# Pairing a minibinder with the strand edge of an AsnC regulator

The exposed edge of a beta strand offers a row of backbone hydrogen bonds, but water can satisfy those too. A binder has to line up its own strand precisely and surround it with side chains that suit the neighbouring patches of greasy and charged surface. That is the problem posed by this site on an AsnC family transcriptional regulator from Rhodobacter.

Target sequence: MRCVFVQFRCQPGKTYAVADAIYDREVVSELYSTSGDFDLMAKVYVPEEEDVGHWLNQNLFDIEGISRTLTTMTFKAF

Starting minibinder, 87 residues: GSNLPPVKVKVTVKSKTYSAAEVLRIILEELENAKSDKEAVKALERAAKRLKGPTSFTIQFENDGGYANESAENVKRAVREELAKNQ

The two are predicted to dock like this:
Amino acid sequence: MRCVFVQFRCQPGKTYAVADAIYDREVVSELYSTSGDFDLMAKVYVPEEEDVGHWLNQNLFDIEGISRTLTTMTFKAF
Amino acid sequence: GSNLPPVKVKVTVKSKTYSAAEVLRIILEELENAKSDKEAVKALERAAKRLKGPTSFTIQFENDGGYANESAENVKRAVREELAKNQ
Repeated sequence: MRCVFVQFRCQPGKTYAVADAIYDREVVSELYSTSGDFDLMAKVYVPEEEDVGHWLNQNLFDIEGISRTLTTMTFKAF
Repeated sequence: GSNLPPVKVKVTVKSKTYSAAEVLRIILEELENAKSDKEAVKALERAAKRLKGPTSFTIQFENDGGYANESAENVKRAVREELAKNQ
């Protein structure tokens, strides 16, 4: 499983419904309300053999009420 | 904030060991032959293994209600553009 972070901007009044839908997809380990340009932030597990964008489109980005997303992948050398 | 142009792919580098340009060149070298999103992500992982710490880089993808798929070419373009800014 590859871990990615996804931030969601929701349509007005839709944030709780979107959060519930995200949670119900059972693909996130953590989901937070945030302030600023985005309303929600999720830590998402994507199967390593999947194209990340395609998988997210099929599993999360089809949820009604999402207006924008920002997906972040971080790579670290220790 | 909301008035910024949409950013489809953004690359950010943080390192005390390397300049941003040095990290971006290593990333681009690994990306050279990647043709799919999966290959691009594996290339980014290989680049991270070549670097010494503490060093990190991020790849961000913005979707304005219609982002279908990222591609290796979009990632390569973003890295090349960021490298040009740091030369």

In the starting design, the binder's second strand pairs with the target from Thr69 to Ala77. Its second helix lies across the target's Met73 and Phe75 and reaches toward Arg2, Glu49 and Asp51. All structures and binding outcomes here are computational estimates, and none has been measured. Each candidate is made from the best design so far and compared with it.

## The paired strand and its flanking loops

The first candidate changes the binder's glutamate 70 to glutamine, and computed binding stays about the same. This loop residue only grazes the target's Gly53 as glutamate and has no lasting contact as glutamine. Removing the charge alone seems to matter little, and the starting design stays.

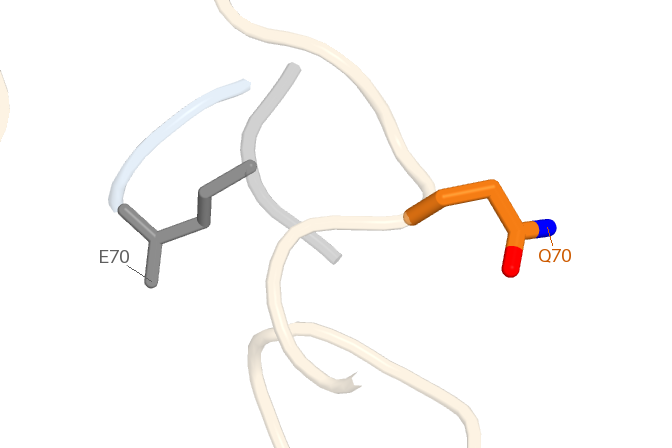
Glutamate 70 to glutamine, with the old binder laid onto the new pose, the old side chain gray and the new one orange; target residues, blue in other close-ups, are too distant to draw. Each close-up shows one of several predicted models, with close polar atoms joined by dashes; some don't hold up in repeat predictions, and the text doesn't count them.

Changing lysine 52 to serine leaves predicted affinity essentially unchanged. In the loop before the binder's pairing strand, either side chain only brushes the target's Ala77, so there is probably little to gain or lose. Lysine stays.

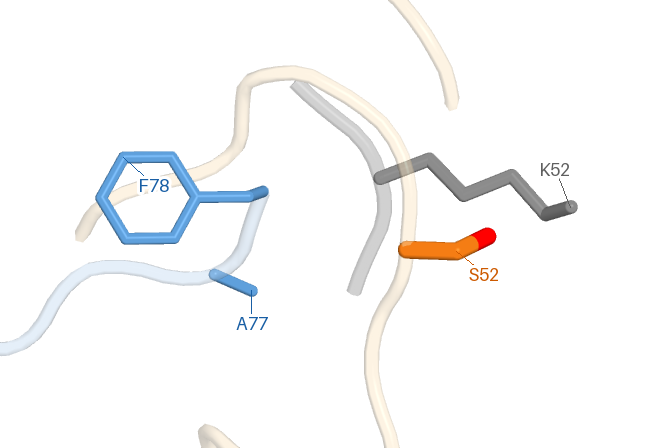
Lysine 52 to serine, near the target's Ala77 and Phe78.

Two strand replacements come together, phenylalanine 57 to methionine and glutamine 60 to arginine, and computed binding goes down sharply. Methionine keeps the backbone bond and packing with the target's Phe75, though a flexible chain may fit there less well than a ring. Arginine still rests on the target's Thr72 but loses glutamine's hydrogen bond to it and the contact with Leu70. Either replacement could be responsible, and neither is kept.

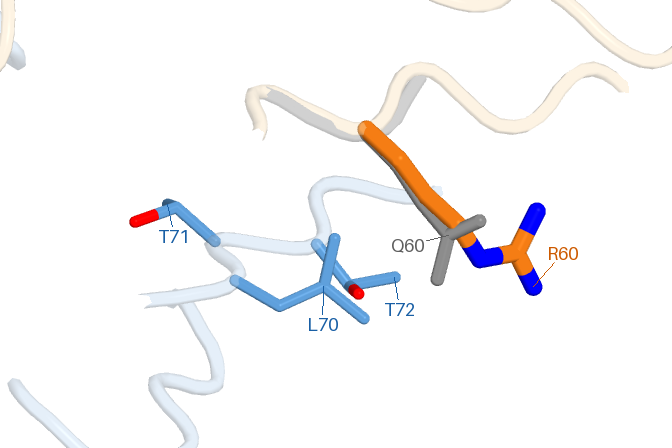
Glutamine 60 to arginine, opposite the target's Leu70, Thr71 and Thr72.

With aspartate 64 to glutamate and glutamate 70 to tryptophan, predicted affinity is higher. Position 64 gives up its salt bridge to the target's Arg68, while tryptophan settles against Val52 and Gly53 on the target's helix. Glycine has no side chain, so it leaves room for a broad ring. That packing is a plausible source of the gain, but neither replacement is tested alone. Both are carried forward.

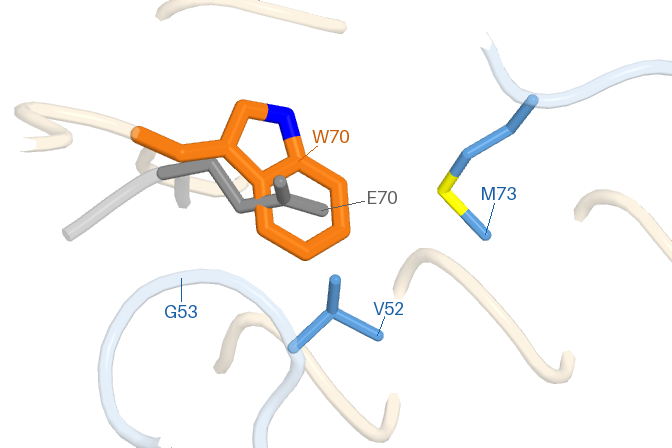
Glutamate 70 to tryptophan, with the target's Val52, Gly53 and Met73.

Glycine 66 to tryptophan is predicted to destabilize the complex. The glycine skims the target's Phe61, Asp62 and Ile66, and the much larger tryptophan makes only glancing contact with Asn57 and Phe61. The binder's loop may be losing flexibility without earning any packing in return, so glycine remains.

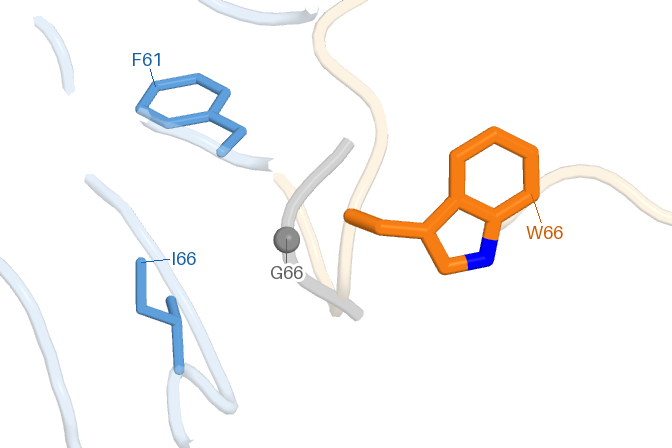
Glycine 66 to tryptophan, beside the target's Phe61 and Ile66.

One position along, the replacement is tyrosine 67 to lysine, and computed binding goes up. Tyrosine leans on the target's Asn57 alone, whereas lysine lies along Asn57, Phe61 and Asp62. Its hydrocarbon stem probably suits the aromatic ring and its positive tip the acidic neighbourhood, although no salt bridge appears. This becomes the best design so far.

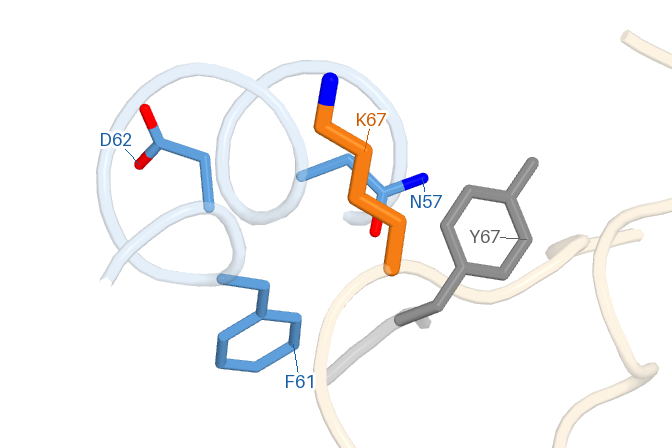
Tyrosine 67 to lysine, with the target's Asn57, Phe61 and Asp62.

## Around the rim of the interface

In the binder's third helix, asparagine 74 to alanine gives lower predicted affinity. Neither residue holds a contact with the target, so the interface offers no clear explanation. Asparagine is retained.

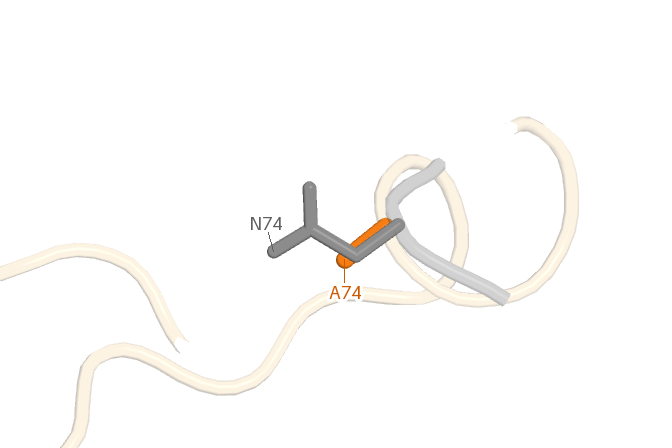
Asparagine 74 to alanine, with no target residue near enough to draw.

The next candidate combines glycine 65 to leucine with tryptophan 70 to asparagine, and it is predicted to destabilize the complex severely. The binder's Gly65 makes a backbone hydrogen bond with the target's Ser67, and its Trp70 by now covers the target's Gly53, Leu56 and Thr71. Neither new residue keeps a steady contact. The loop appears to lose two anchors at once, with their shares of the cost unknown, and both replacements are dropped.

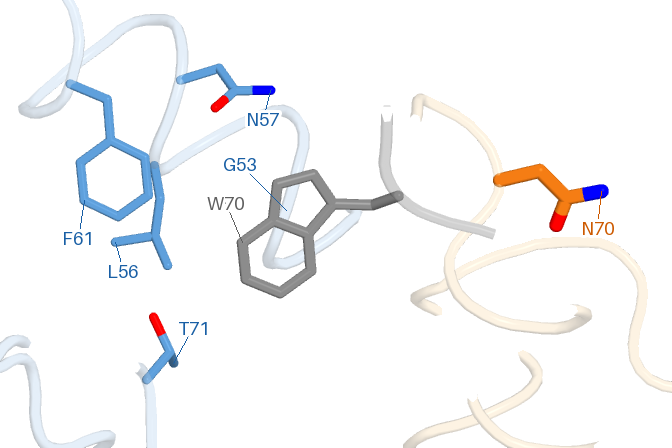
Tryptophan 70 to asparagine, with the target's Gly53, Leu56, Asn57, Phe61 and Thr71.

When the binder takes glycine 53 to methionine and threonine 58 to tyrosine, computed binding goes down. Methionine lies against the target's Ala77 and Phe78, but glycine's backbone bond to Phe78 disappears. Tyrosine likewise touches the target's Thr74 without threonine's hydrogen bond. Trading these bonds for bulk seems a poor exchange overall, and the pair is set aside.

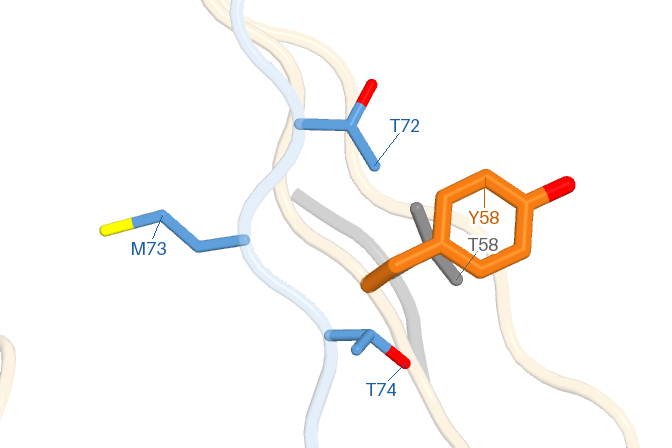
Threonine 58 to tyrosine, across from the target's Thr72, Met73 and Thr74.

Proline 54 to lysine lowers predicted affinity. Both residues scarcely reach the target's Ala77, but the binder's neighbouring Gly53 loses its backbone bond to the target's Phe78. Proline, which stays, may help by holding the loop in shape as it enters the strand.

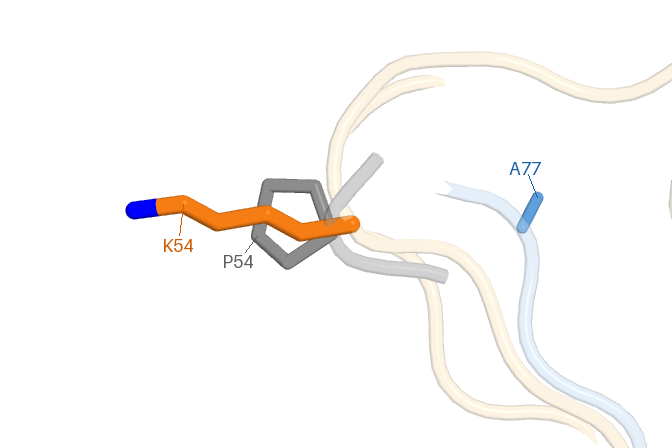
Proline 54 to lysine, near the target's Ala77.

On the binder's second helix, glutamate 45 to aspartate is predicted to destabilize the complex. The salt bridge with the target's Arg2 survives, but the shorter side chain no longer rests on Phe75. This suggests that glutamate contributes through its carbon chain as well as its charge, and it is kept.

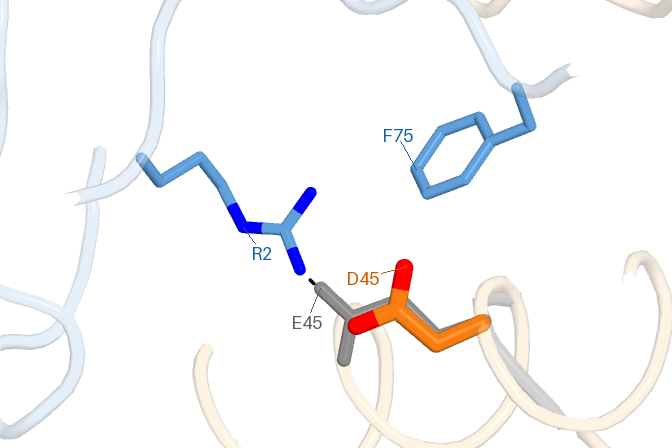
Glutamate 45 to aspartate, with the target's Arg2 and Phe75.

With glycine 65 to threonine, computed binding goes down. The backbone bond to the target's Ser67 gives way to a faint touch. Leucine also loses this bond in the earlier pair, so the loop may need a backbone shape or a close approach that comes most easily to glycine. The replacement is discarded.

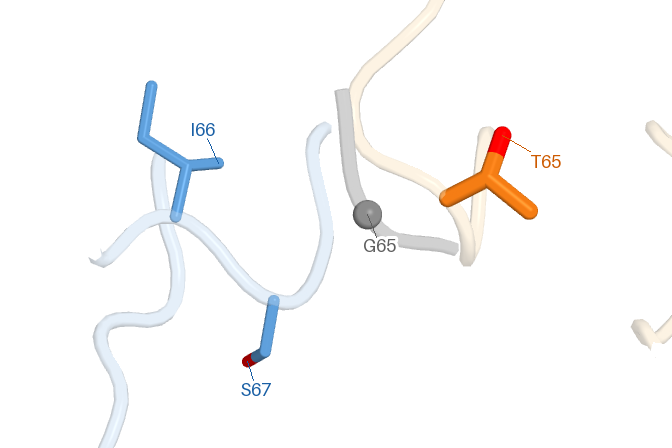
Glycine 65 to threonine, beside the target's Ile66 and Ser67.

Next comes glutamate 64 to serine, for which predicted affinity is lower. Both residues sit at the fringe of the target's Ser67 and Arg68, so their direct contacts do not explain the difference. Longer-range attraction to the arginine is one possibility. Glutamate stays.

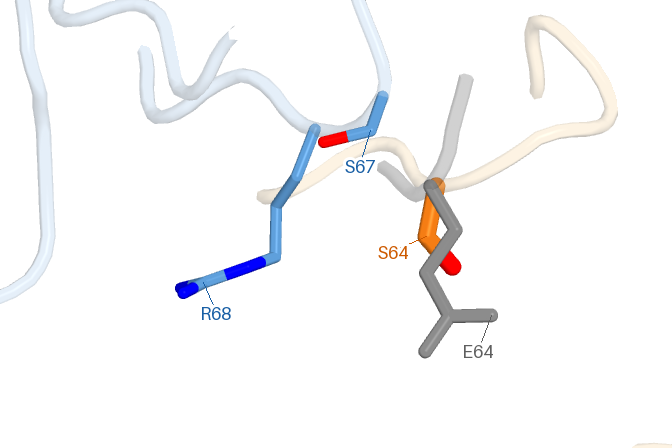
Glutamate 64 to serine, near the target's Ser67 and Arg68.

## The start of the target's helix

The binder's aspartate 37 to phenylalanine is predicted to stabilize the complex. Aspartate forms hydrogen bonds to the backbone of the target's Val52 and Gly53, but it also puts a negative charge beside Asp51. Phenylalanine gives up those bonds and lies against all three residues, while the binder's Trp70 gains hydrogen bonds to the target's Gly53 and Asn57. Relief of charge repulsion is a likely contributor, and this is now the best design so far.

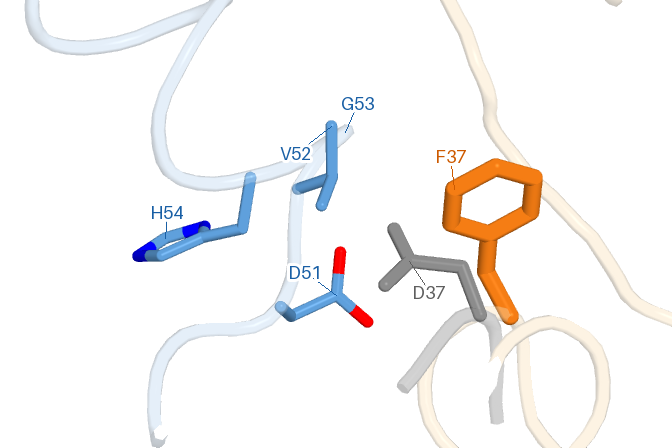
Aspartate 37 to phenylalanine, with the target's Asp51, Val52, Gly53 and His54.

At the same position, phenylalanine 37 to histidine leaves computed binding roughly level. Histidine keeps the packing with the target's Asp51 but not with Val52 or Gly53. That it does about as well suggests the earlier gain owes more to removing the negative charge than to phenylalanine's wider coverage. Phenylalanine remains in place.

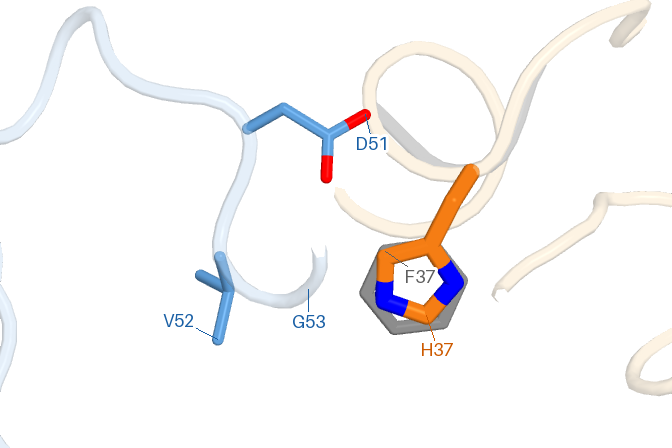
Phenylalanine 37 to histidine, with the target's Asp51, Val52 and Gly53.

## Along the strand pair

Lysine 52 to glutamate together with serine 56 to lysine makes no appreciable difference to predicted affinity. Position 52 remains on the periphery, near the target's Ala77 and Phe78, and position 56 touches the target's Lys76 with either side chain. Both positions look tolerant, though opposing effects could cancel. Neither replacement is adopted.

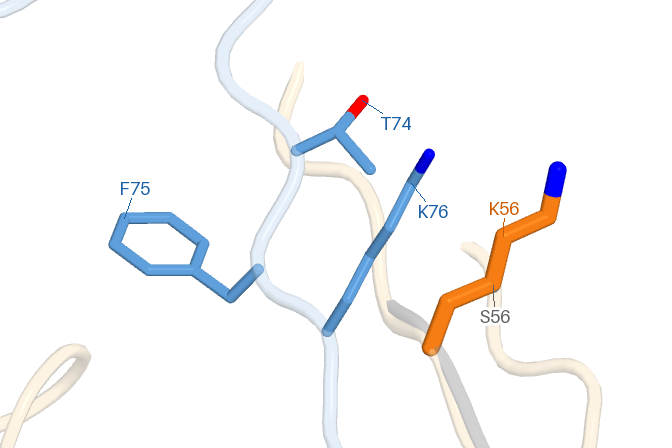
Serine 56 to lysine, opposite the target's Thr74, Phe75 and Lys76.

Toward the other end of the binder's strand, asparagine 63 to aspartate sends computed binding down. Its hydrogen bonds with the target's Thr69 persist, and it even adds packing there. The losses lie elsewhere: the binder's Lys67 and Trp70 lose hydrogen bonds to the backbone of the target's Phe61 and Gly53, and its Phe37 slips off the target's Val52. A charge here may unsettle the adjoining loop, and asparagine is kept.

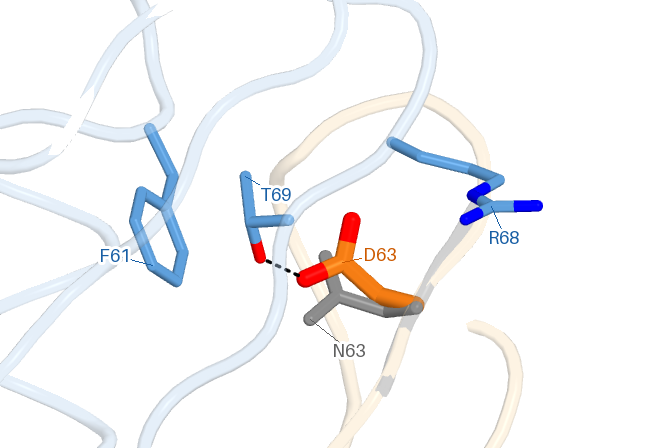
Asparagine 63 to aspartate, with the target's Phe61, Arg68 and Thr69.

Combining threonine 58 to serine with asparagine 63 to aspartate gives much lower predicted affinity. The losses seen with aspartate alone recur, and serine touches the target's Thr74 without making threonine's hydrogen bond. The steeper fall points to an added cost from serine, perhaps because threonine's branched side chain favors a strand and orients its hydroxyl. Neither is carried forward.

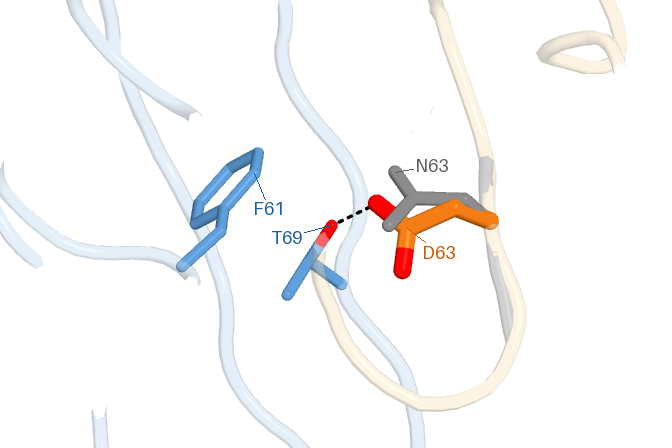
Asparagine 63 to aspartate in the double replacement, with the target's Phe61 and Thr69.

## The whole interface

The best design overall carries four replacements: aspartate 37 to phenylalanine, aspartate 64 to glutamate, tyrosine 67 to lysine and glutamate 70 to tryptophan. Its predicted affinity is far higher than that of the starting design, and its interface is modelled with confidence.

Final sequence: GSNLPPVKVKVTVKSKTYSAAEVLRIILEELENAKSFKEAVKALERAAKRLKGPTSFTIQFENEGGKANWSAENVKRAVREELAKNQ

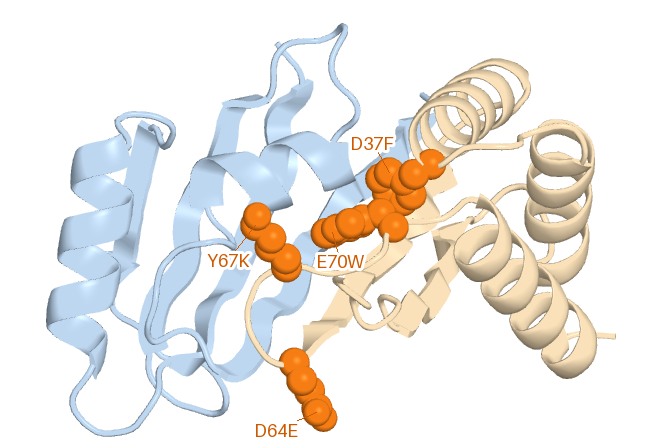
The final complex, with the target pale blue, the binder pale orange and the side chains that differ from the start as orange spheres.

The predictions favor keeping the binder's strand intact, with positions 55, 57, 59, 61 and 63 bonded to the target's backbone. The binder's Val41, Leu44, Phe57 and Phe61 supply hydrophobic cover for the target's Met73 and Phe75. Neutral polar side chains at 58, 60 and 63 form hydrogen bonds with the target's threonines. Glutamates at 45 and 62 meet the target's Arg2 and Arg68, with the one at 45 long enough to lie on Phe75 too.

Around the target's helix, the predictions favor an uncharged ring at binder position 37, lysine at 67 and, judging from paired replacements, tryptophan at 70. They also prefer glutamate over serine at 64, and they favor retaining the binder's Pro54, Gly65, Gly66 and Asn74. They disfavor negative charge at 37 or 63, added bulk at 65 or 66, a shorter acid at 45, and replacements that give up hydrogen bonds along the strand.